Nanobody variants against a Microcystis carrier domain-containing protein

The target is a carrier domain-containing protein from Microcystis, possibly one domain of it: MTPQDPYRIKLNDLIREGISDPAIVLTADLHLEEDLGIDSLDKWELLARIEKEFNISLGWESLQKVDTVRSLYDIVSDALNNL

The starting nanobody, numbered sequentially along its chain: QVQLQESGGGLVQAGGSLRLSCAASGRGYKIDMTGWFRQAPGKEREFVAAIRWDSDRTNYADSVKGRFTISRDNAKNTVYLQMNSLKPEDTAVYYCAAEGEGYGRPPKFYWGQGTQVTVSS

Co-folded model of the target and the binder:
Amino acid sequence: MTPQDPYRIKLNDLIREGISDPAIVLTADLHLEEDLGIDSLDKWELLARIEKEFNISLGWESLQKVDTVRSLYDIVSDALNNL
Amino acid sequence: QVQLQESGGGLVQAGGSLRLSCAASGRGYKIDMTGWFRQAPGKEREFVAAIRWDSDRTNYADSVKGRFTISRDNAKNTVYLQMNSLKPEDTAVYYCAAEGEGYGRPPKFYWGQGTQVTVSS
């Protein structure tokens, strides 16, 4: 995890709003569902908040490919680079 | 493949109500979640509400909480969006969406064709 990626700081804040255990240390290899308890319904809400916060479109067809914190970083980074 | 058909859109005055329906049909997938998105002219499509098919769990966008209610009728393979206290800002094309798992295939995301909701001031 690199703190020099400003979008990741904001993105981590959004991810933490969906986590029931605030003591979990976010790392890129954590699984959204198995490690963080973010199930499919929570993912829909999380992606909606991300789209609003960054004013981007994530292409909801890719939702099933978002399974780790890293994969979420990657899809958001790709969307930001295509603005 | 799954087909989603929206209905119930129309013109309504501010403060009014509409109820949208989304009927799912098709074979080869088990629908796990259904929800609603909307797209206003010149804006990106945004999340409105979702419900699981196997429980009463729901989520709503902040902008519609307290005004919209999502529900389902499993016998009819239909999801409803009850929209109350409508505002001109709710004017959009409303899309039904579903997420399902395929038999021997990766999970897939489906869209309906959309239904227009217009709220006049």

All structures and outcomes here are computed predictions, and none has been checked by experiment.

With the starting nanobody as the template, how does M33S/R57I, in CDR1 and CDR2, fare? It comes out behind in the prediction. In the template, binder Met33 rests against the target's Ser40, Leu41 and Trp44, while Arg57 lies along Leu41 and forms salt bridges with target Asp39 and Asp42. Serine offers less surface and isoleucine has no charge, but the variant cannot be placed reliably, so either edit could be responsible.

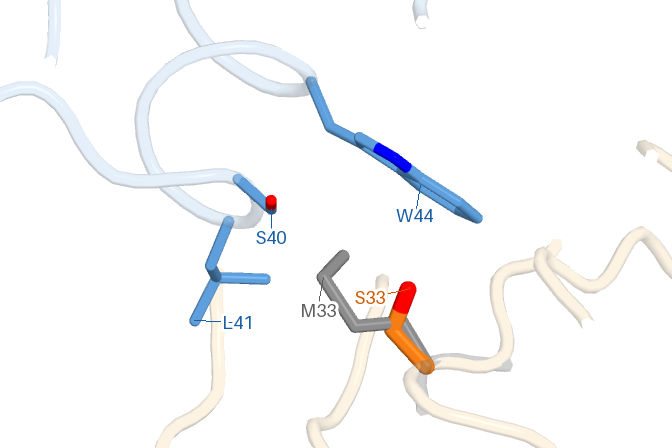
M33S laid onto the template's pose near Ser40, Leu41 and Trp44, with the old side chain gray, the new one orange and target residues blue. In every panel, a dashed line is a polar contact in that particular model; the text follows the consensus of the predictions, so the two can differ.

What follows from M33T/P107L, in CDR1 and CDR3? This variant comes out far ahead in the prediction and becomes the template. Thr33 keeps methionine's contact with target Leu41 and Trp44 and adds a hydrogen bond to Ser40. Leu107 only grazes target Gln64, where proline sat more closely. Binder Arg52 also gains a hydrogen bond to Ser40, and Glu99 a salt bridge with target Lys43. Threonine's methyl and hydroxyl plausibly suit this partly polar patch, though the edits' shares cannot be separated.

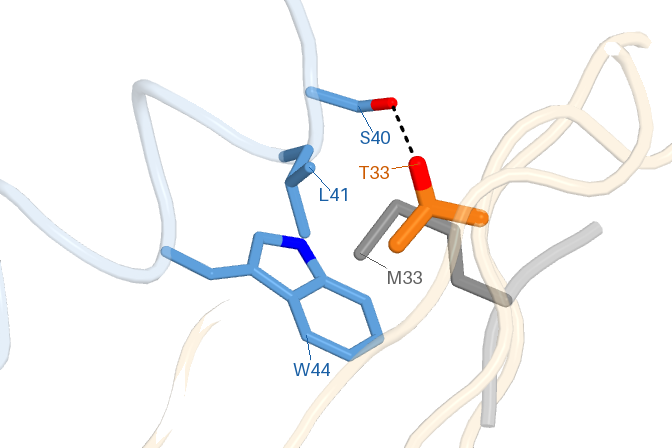
M33T beside target Ser40, Leu41 and Trp44.

Where does R57V/A97L, in CDR2 and CDR3, land? Far behind in the prediction, with no dependable binding arrangement. Valine cannot reproduce Arg57's pairing with target Asp39 and Asp42. Binder Ala97 only brushes target Trp44, and a leucine there may be too bulky, but neither explanation is isolated.

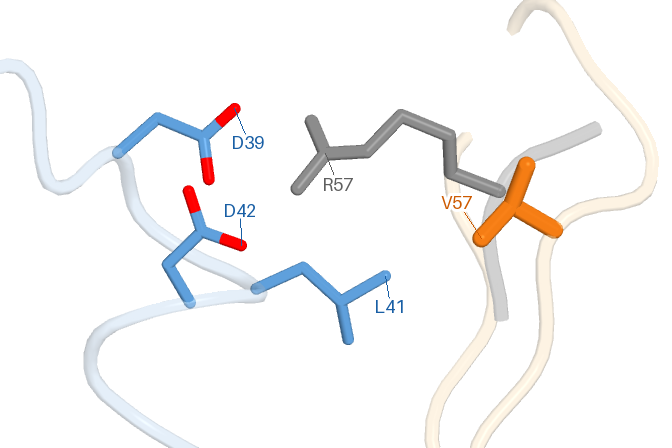
R57V with target Asp39, Leu41 and Asp42.

And R57G on its own? The prediction puts it about level, so the template stays. Gly57 gives up the salt bridges and has only faint contact with target Leu41. Binder Arg52 picks up Asp42 while losing its hydrogen bond to Ser40, and binder Asn59 loses its hold on Leu41. The neighboring arginine may be compensating, which suggests that Arg57 is not indispensable.

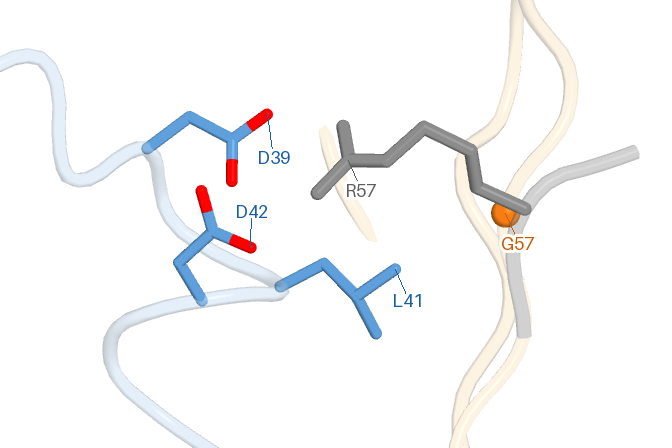
R57G near target Asp39, Leu41 and Asp42.

How does T33L/A50Y, in CDR1 and CDR2, compare? It falls far behind in the prediction, and its position on the target is uncertain. Leucine lacks the hydroxyl that Thr33 offers to target Ser40, and tyrosine puts a large ring where binder Ala50 meets target Trp44. A lost hydrogen bond, crowding or both could explain the drop.

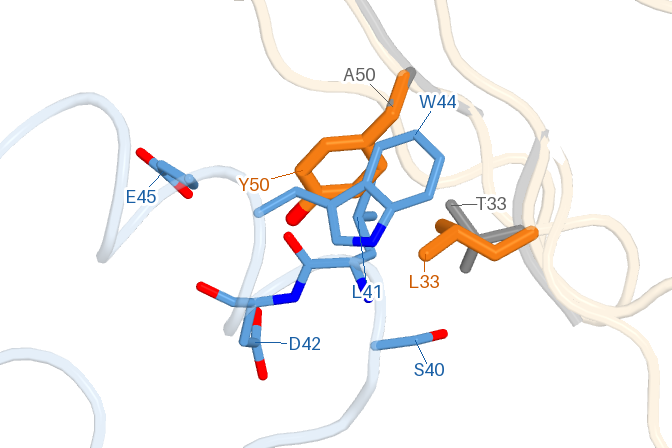
T33L/A50Y laid onto the template's pose beside target Ser40, Leu41 and Trp44.

What happens with R52E/R57N, both in CDR2? The variant comes out far behind in the prediction. In the template, both arginines pair with target Asp39 and lie against Leu41, with Arg57 also reaching Asp42 and Arg52 hydrogen bonding to Ser40. No trustworthy complex emerges for the variant. Removing both positive charges and adding a negative one probably suits this acidic patch poorly.

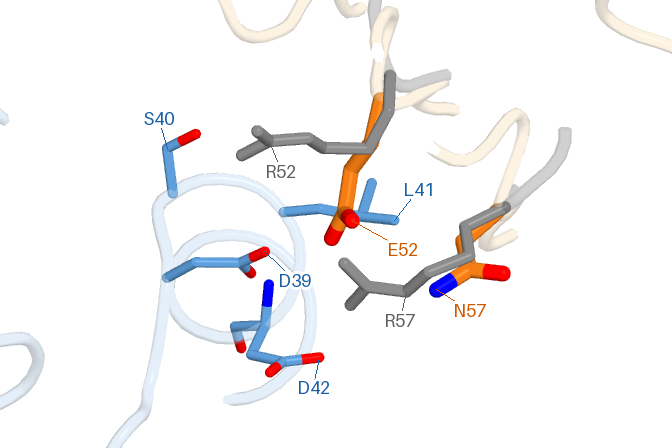
R52E/R57N laid onto the template's pose near target Asp39, Ser40, Leu41 and Asp42.

What about N59T, further along CDR2? It comes out ahead in the prediction and is carried forward. Like asparagine, Thr59 touches target Leu41 and Glu45 and hydrogen bonds to Glu45, but it drops the hydrogen bond to Leu41's backbone. The contacts alone do not explain the gain. Threonine's known preference for beta strands may contribute.

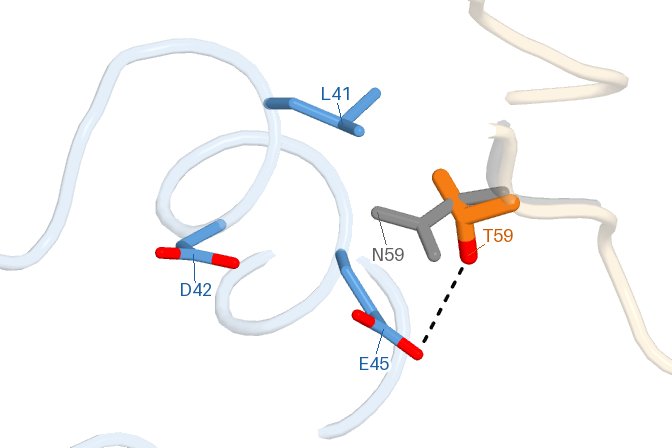
N59T with target Leu41, Asp42 and Glu45.

Does K108L, in CDR3, make a difference? It comes out roughly even in the prediction and is not kept. Neither lysine nor leucine at binder position 108 stays in contact with the target, which fits the lack of effect.

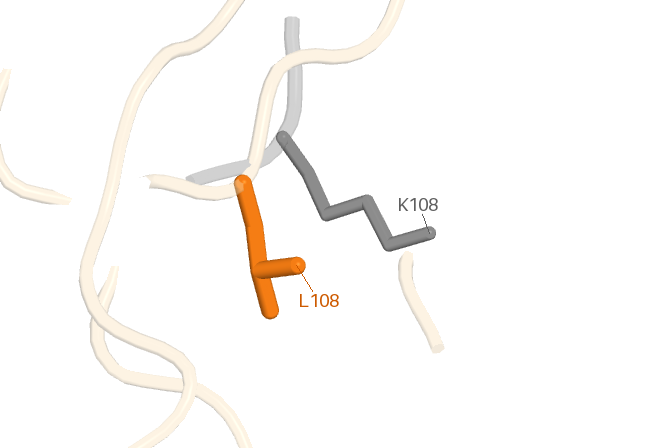
K108L, with no target residue close enough to be drawn.

How does the current template respond to T33S/R57I? The variant finishes far behind in the prediction, without a credible docked structure. Serine keeps a hydroxyl but lacks the methyl of Thr33, which sits against target Leu41 and Trp44. Isoleucine cannot pair with target Asp39 or Asp42. These same residues fared poorly together in the starting nanobody, and their effects remain entangled.

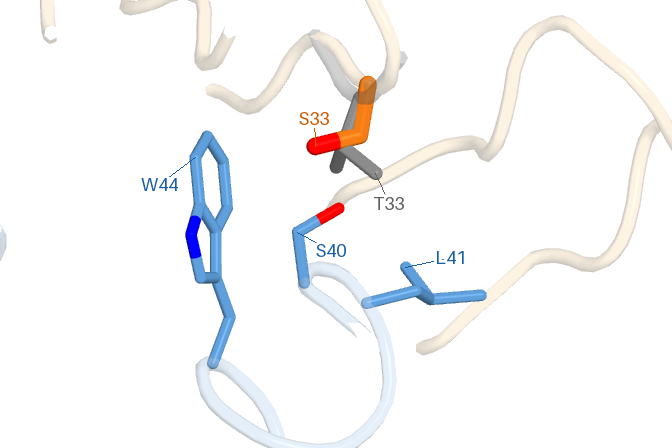
T33S laid onto the template's pose beside target Ser40, Leu41 and Trp44.

What is the result of K108L/F109I, in CDR3? This pair comes out ahead in the prediction and becomes the template. Leu108 still sits away from the target. Phe109 lay against target Trp44 and Leu63, whereas Ile109 lies against Leu63 and Gln64. Since K108L alone changed little, F109I is the likely source of the gain, perhaps because a smaller, branched hydrophobic side chain fits better here.

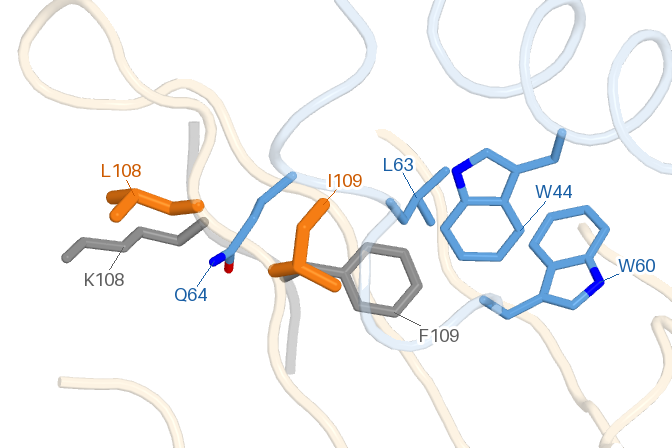
K108L/F109I with target Trp44, Trp60, Leu63 and Gln64.

Where does D32S/E99V, in CDR1 and CDR3, stand? It comes out far behind in the prediction. Ser32 hydrogen bonds to target Ser40, which Asp32 only skimmed. Val99 still touches Ser40 and Trp44 but loses glutamate's salt bridge with target Lys43 and hydrogen bond to Trp44. Binder Arg52 gains close contact with Asp39, while Thr33 loses a hydrogen bond that it makes to Leu41's backbone in the template. Losing the carboxylate at 99 is a plausible cause, though not an isolated one.

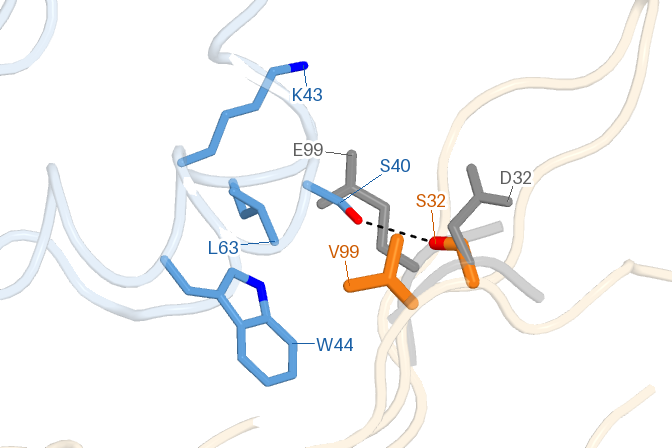
D32S/E99V near target Ser40, Lys43, Trp44 and Leu63.

How does D32L/R105N, in the same two loops, do? The prediction places it behind the template. Leu32 is as marginal a neighbor of target Ser40 as aspartate was, and binder position 105 has no lasting contact before or after. The contacts leave this loss unexplained.

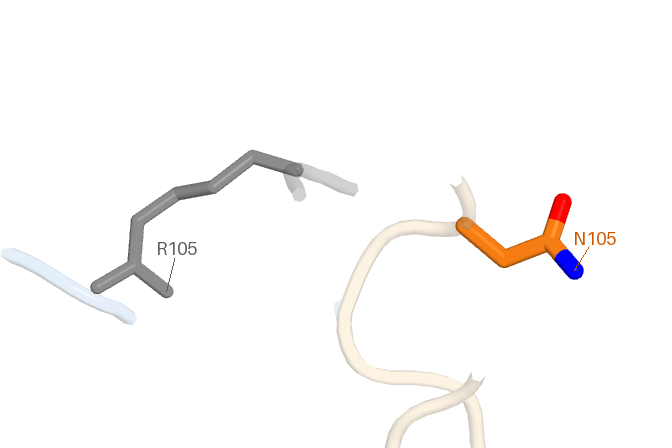
R105N, with the old binder laid onto the new pose and no target residue near enough to be drawn.

What does the single edit E99F do? It comes out far behind in the prediction, and the binder finds no reliable placement. Phenylalanine can neither pair with target Lys43 nor accept a hydrogen bond from Trp44 as Glu99 does. With no accompanying edit, the loss belongs to this position, probably through missing polar interactions, added bulk or both.

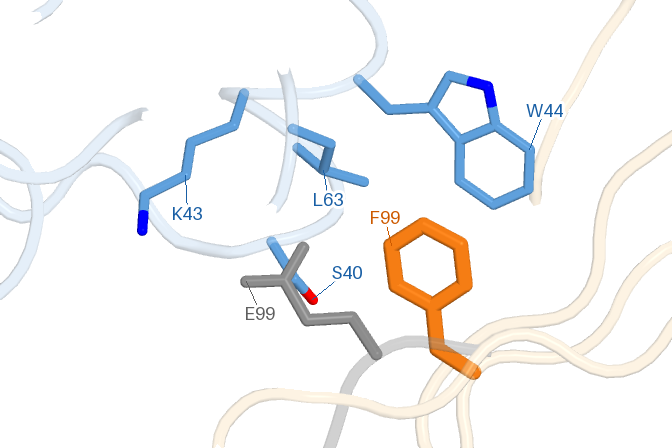
E99F with target Ser40, Lys43, Trp44 and Leu63.

How does A50L/A98L, in CDR2 and CDR3, turn out? Far behind the template in the prediction. Leu50 reaches target Leu41 as well as Trp44, while Leu98 loses alanine's slight contact with Trp44. Binder Asp32 gains a hydrogen bond to target Ser40, but Thr33 loses its hydrogen bonds to Ser40 and Leu41's backbone, and framework Phe47 leaves Trp44. The extra bulk may shift the binder out of its close fit.

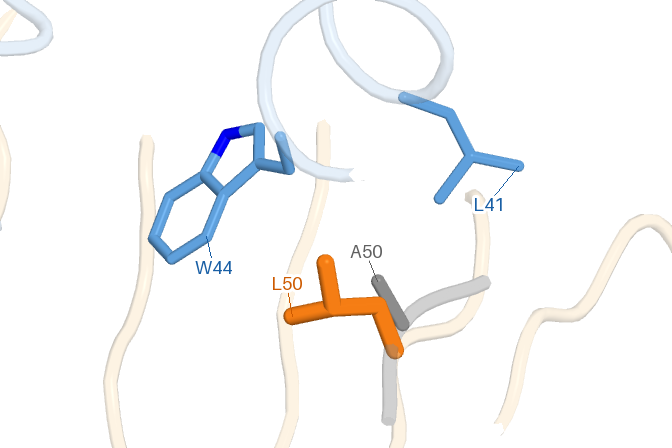
A50L beside target Leu41 and Trp44.

What comes of L107K, in CDR3? It is about level in the prediction, and Leu107 stays. Leucine lightly brushes the target's Lys43, Gln64, Val66 and Asp67, while lysine forms a salt bridge with target Glu33. A salt bridge at the rim may earn little because water competes for both charges.

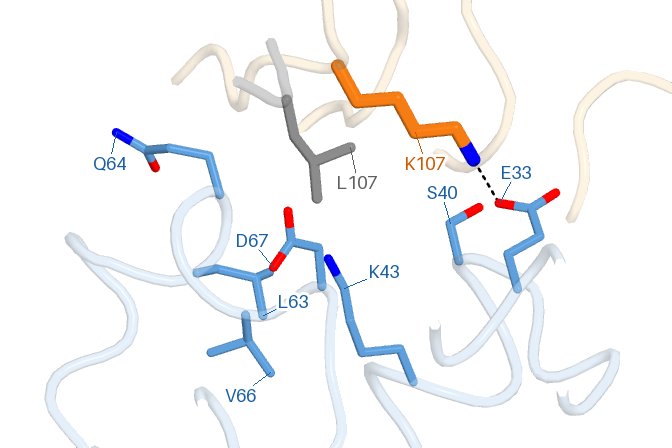
L107K among target Glu33, Lys43, Gln64, Val66 and Asp67.

How does R52Y/R57E, in CDR2, fare? This variant comes out far behind in the prediction. Both new residues still touch target Leu41, but the arginines' salt bridges to Asp39 and Asp42 are gone, and Glu57 brings a negative charge close to Asp39. Set beside R57G, which left Arg52 in place, this suggests that the patch needs some positive charge opposite it.

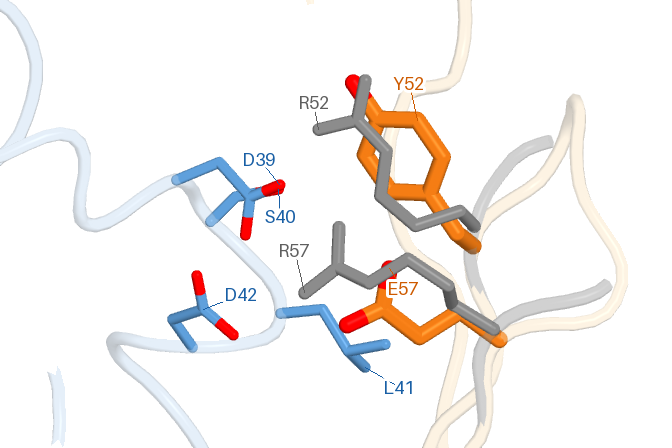
R52Y/R57E with target Asp39, Ser40, Leu41 and Asp42.

And A98Y/E99L, in CDR3? The prediction has it far behind. Tyr98 makes no persistent contact, and Leu99 trades glutamate's interactions with target Ser40, Lys43 and Trp44 for contact with Leu63. Binder Asp32 gains a hydrogen bond to Ser40 and Ile109 a backbone hydrogen bond to Gln64, but Thr33's hydrogen bonds disappear. The result fits a need for glutamate at 99, although tyrosine may contribute too.

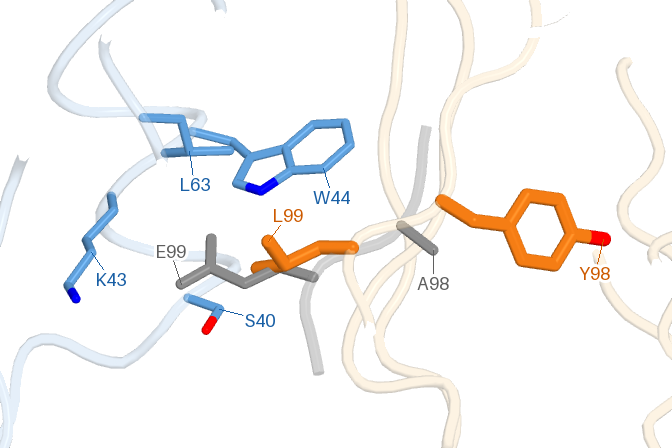
A98Y/E99L near target Ser40, Lys43, Trp44 and Leu63.

What is the effect of T33I/A98S, in CDR1 and CDR3? It comes out behind in the prediction. Ile33 keeps threonine's contact with target Ser40, Leu41 and Trp44 but cannot make its side-chain hydrogen bonds, and Ser98 loses alanine's faint contact with Trp44. The missing hydroxyl at 33 is a reasonable suspect, though the edits are not separated.

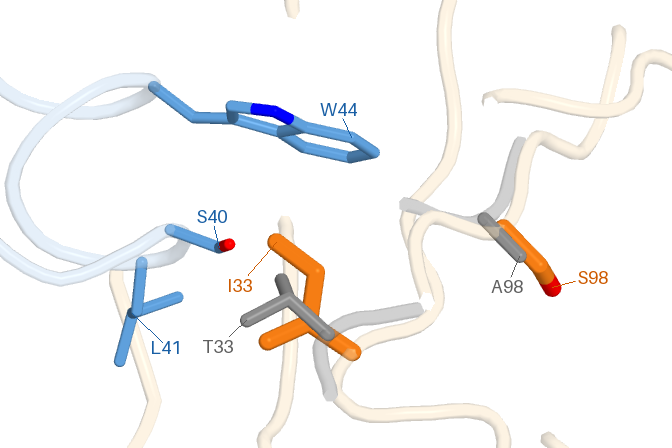
T33I/A98S beside target Ser40, Leu41 and Trp44.

The best design overall carries M33T/N59T/P107L/K108L/F109I and comes out far ahead of the start, with a confidently predicted interface: QVQLQESGGGLVQAGGSLRLSCAASGRGYKIDTTGWFRQAPGKEREFVAAIRWDSDRTTYADSVKGRFTISRDNAKNTVYLQMNSLKPEDTAVYYCAAEGEGYGRPLLIYWGQGTQVTVSS

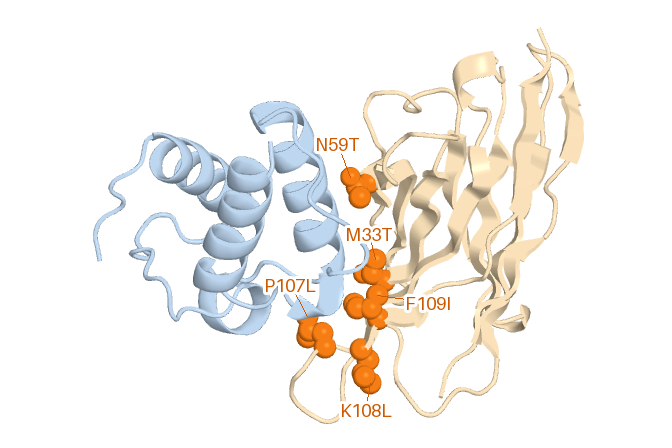
The final complex, with the target pale blue, the binder pale orange and side chains that differ from the start shown as orange spheres.

What does this target want from a binder? The predictions favor a close fit around its helical Ser40, Leu41 and Trp44. Threonine at binder position 33 supplies both nonpolar contact and hydrogen bonds there, a small alanine at 50 sits against Trp44, and glutamate at 99 links Trp44 with Lys43. The target's Asp39 and Asp42 appear to need positive charge, supplied by binder Arg52 and Arg57, although glycine at 57 was tolerated with Arg52 present.

The predictions also favor threonine at binder position 59, facing target Leu41 and Glu45, and isoleucine at 109, facing Leu63 and Gln64. In the modelled complex, framework Phe37, Phe47 and Trp111 cover target Trp60, with the phenylalanines also meeting Trp44. Binder Arg45 and Asp62 pair with target Glu61 and Lys52, respectively. None of these framework positions was varied, while 107 and 108 each accepted either leucine or lysine.

The predictions argue against hydrophobic replacements for binder Glu99 and against negative charge facing target Asp39. On evidence from paired edits only, they also discourage losing threonine at 33, placing valine or isoleucine at 57, and enlarging the binder's alanines at 50, 97 and 98.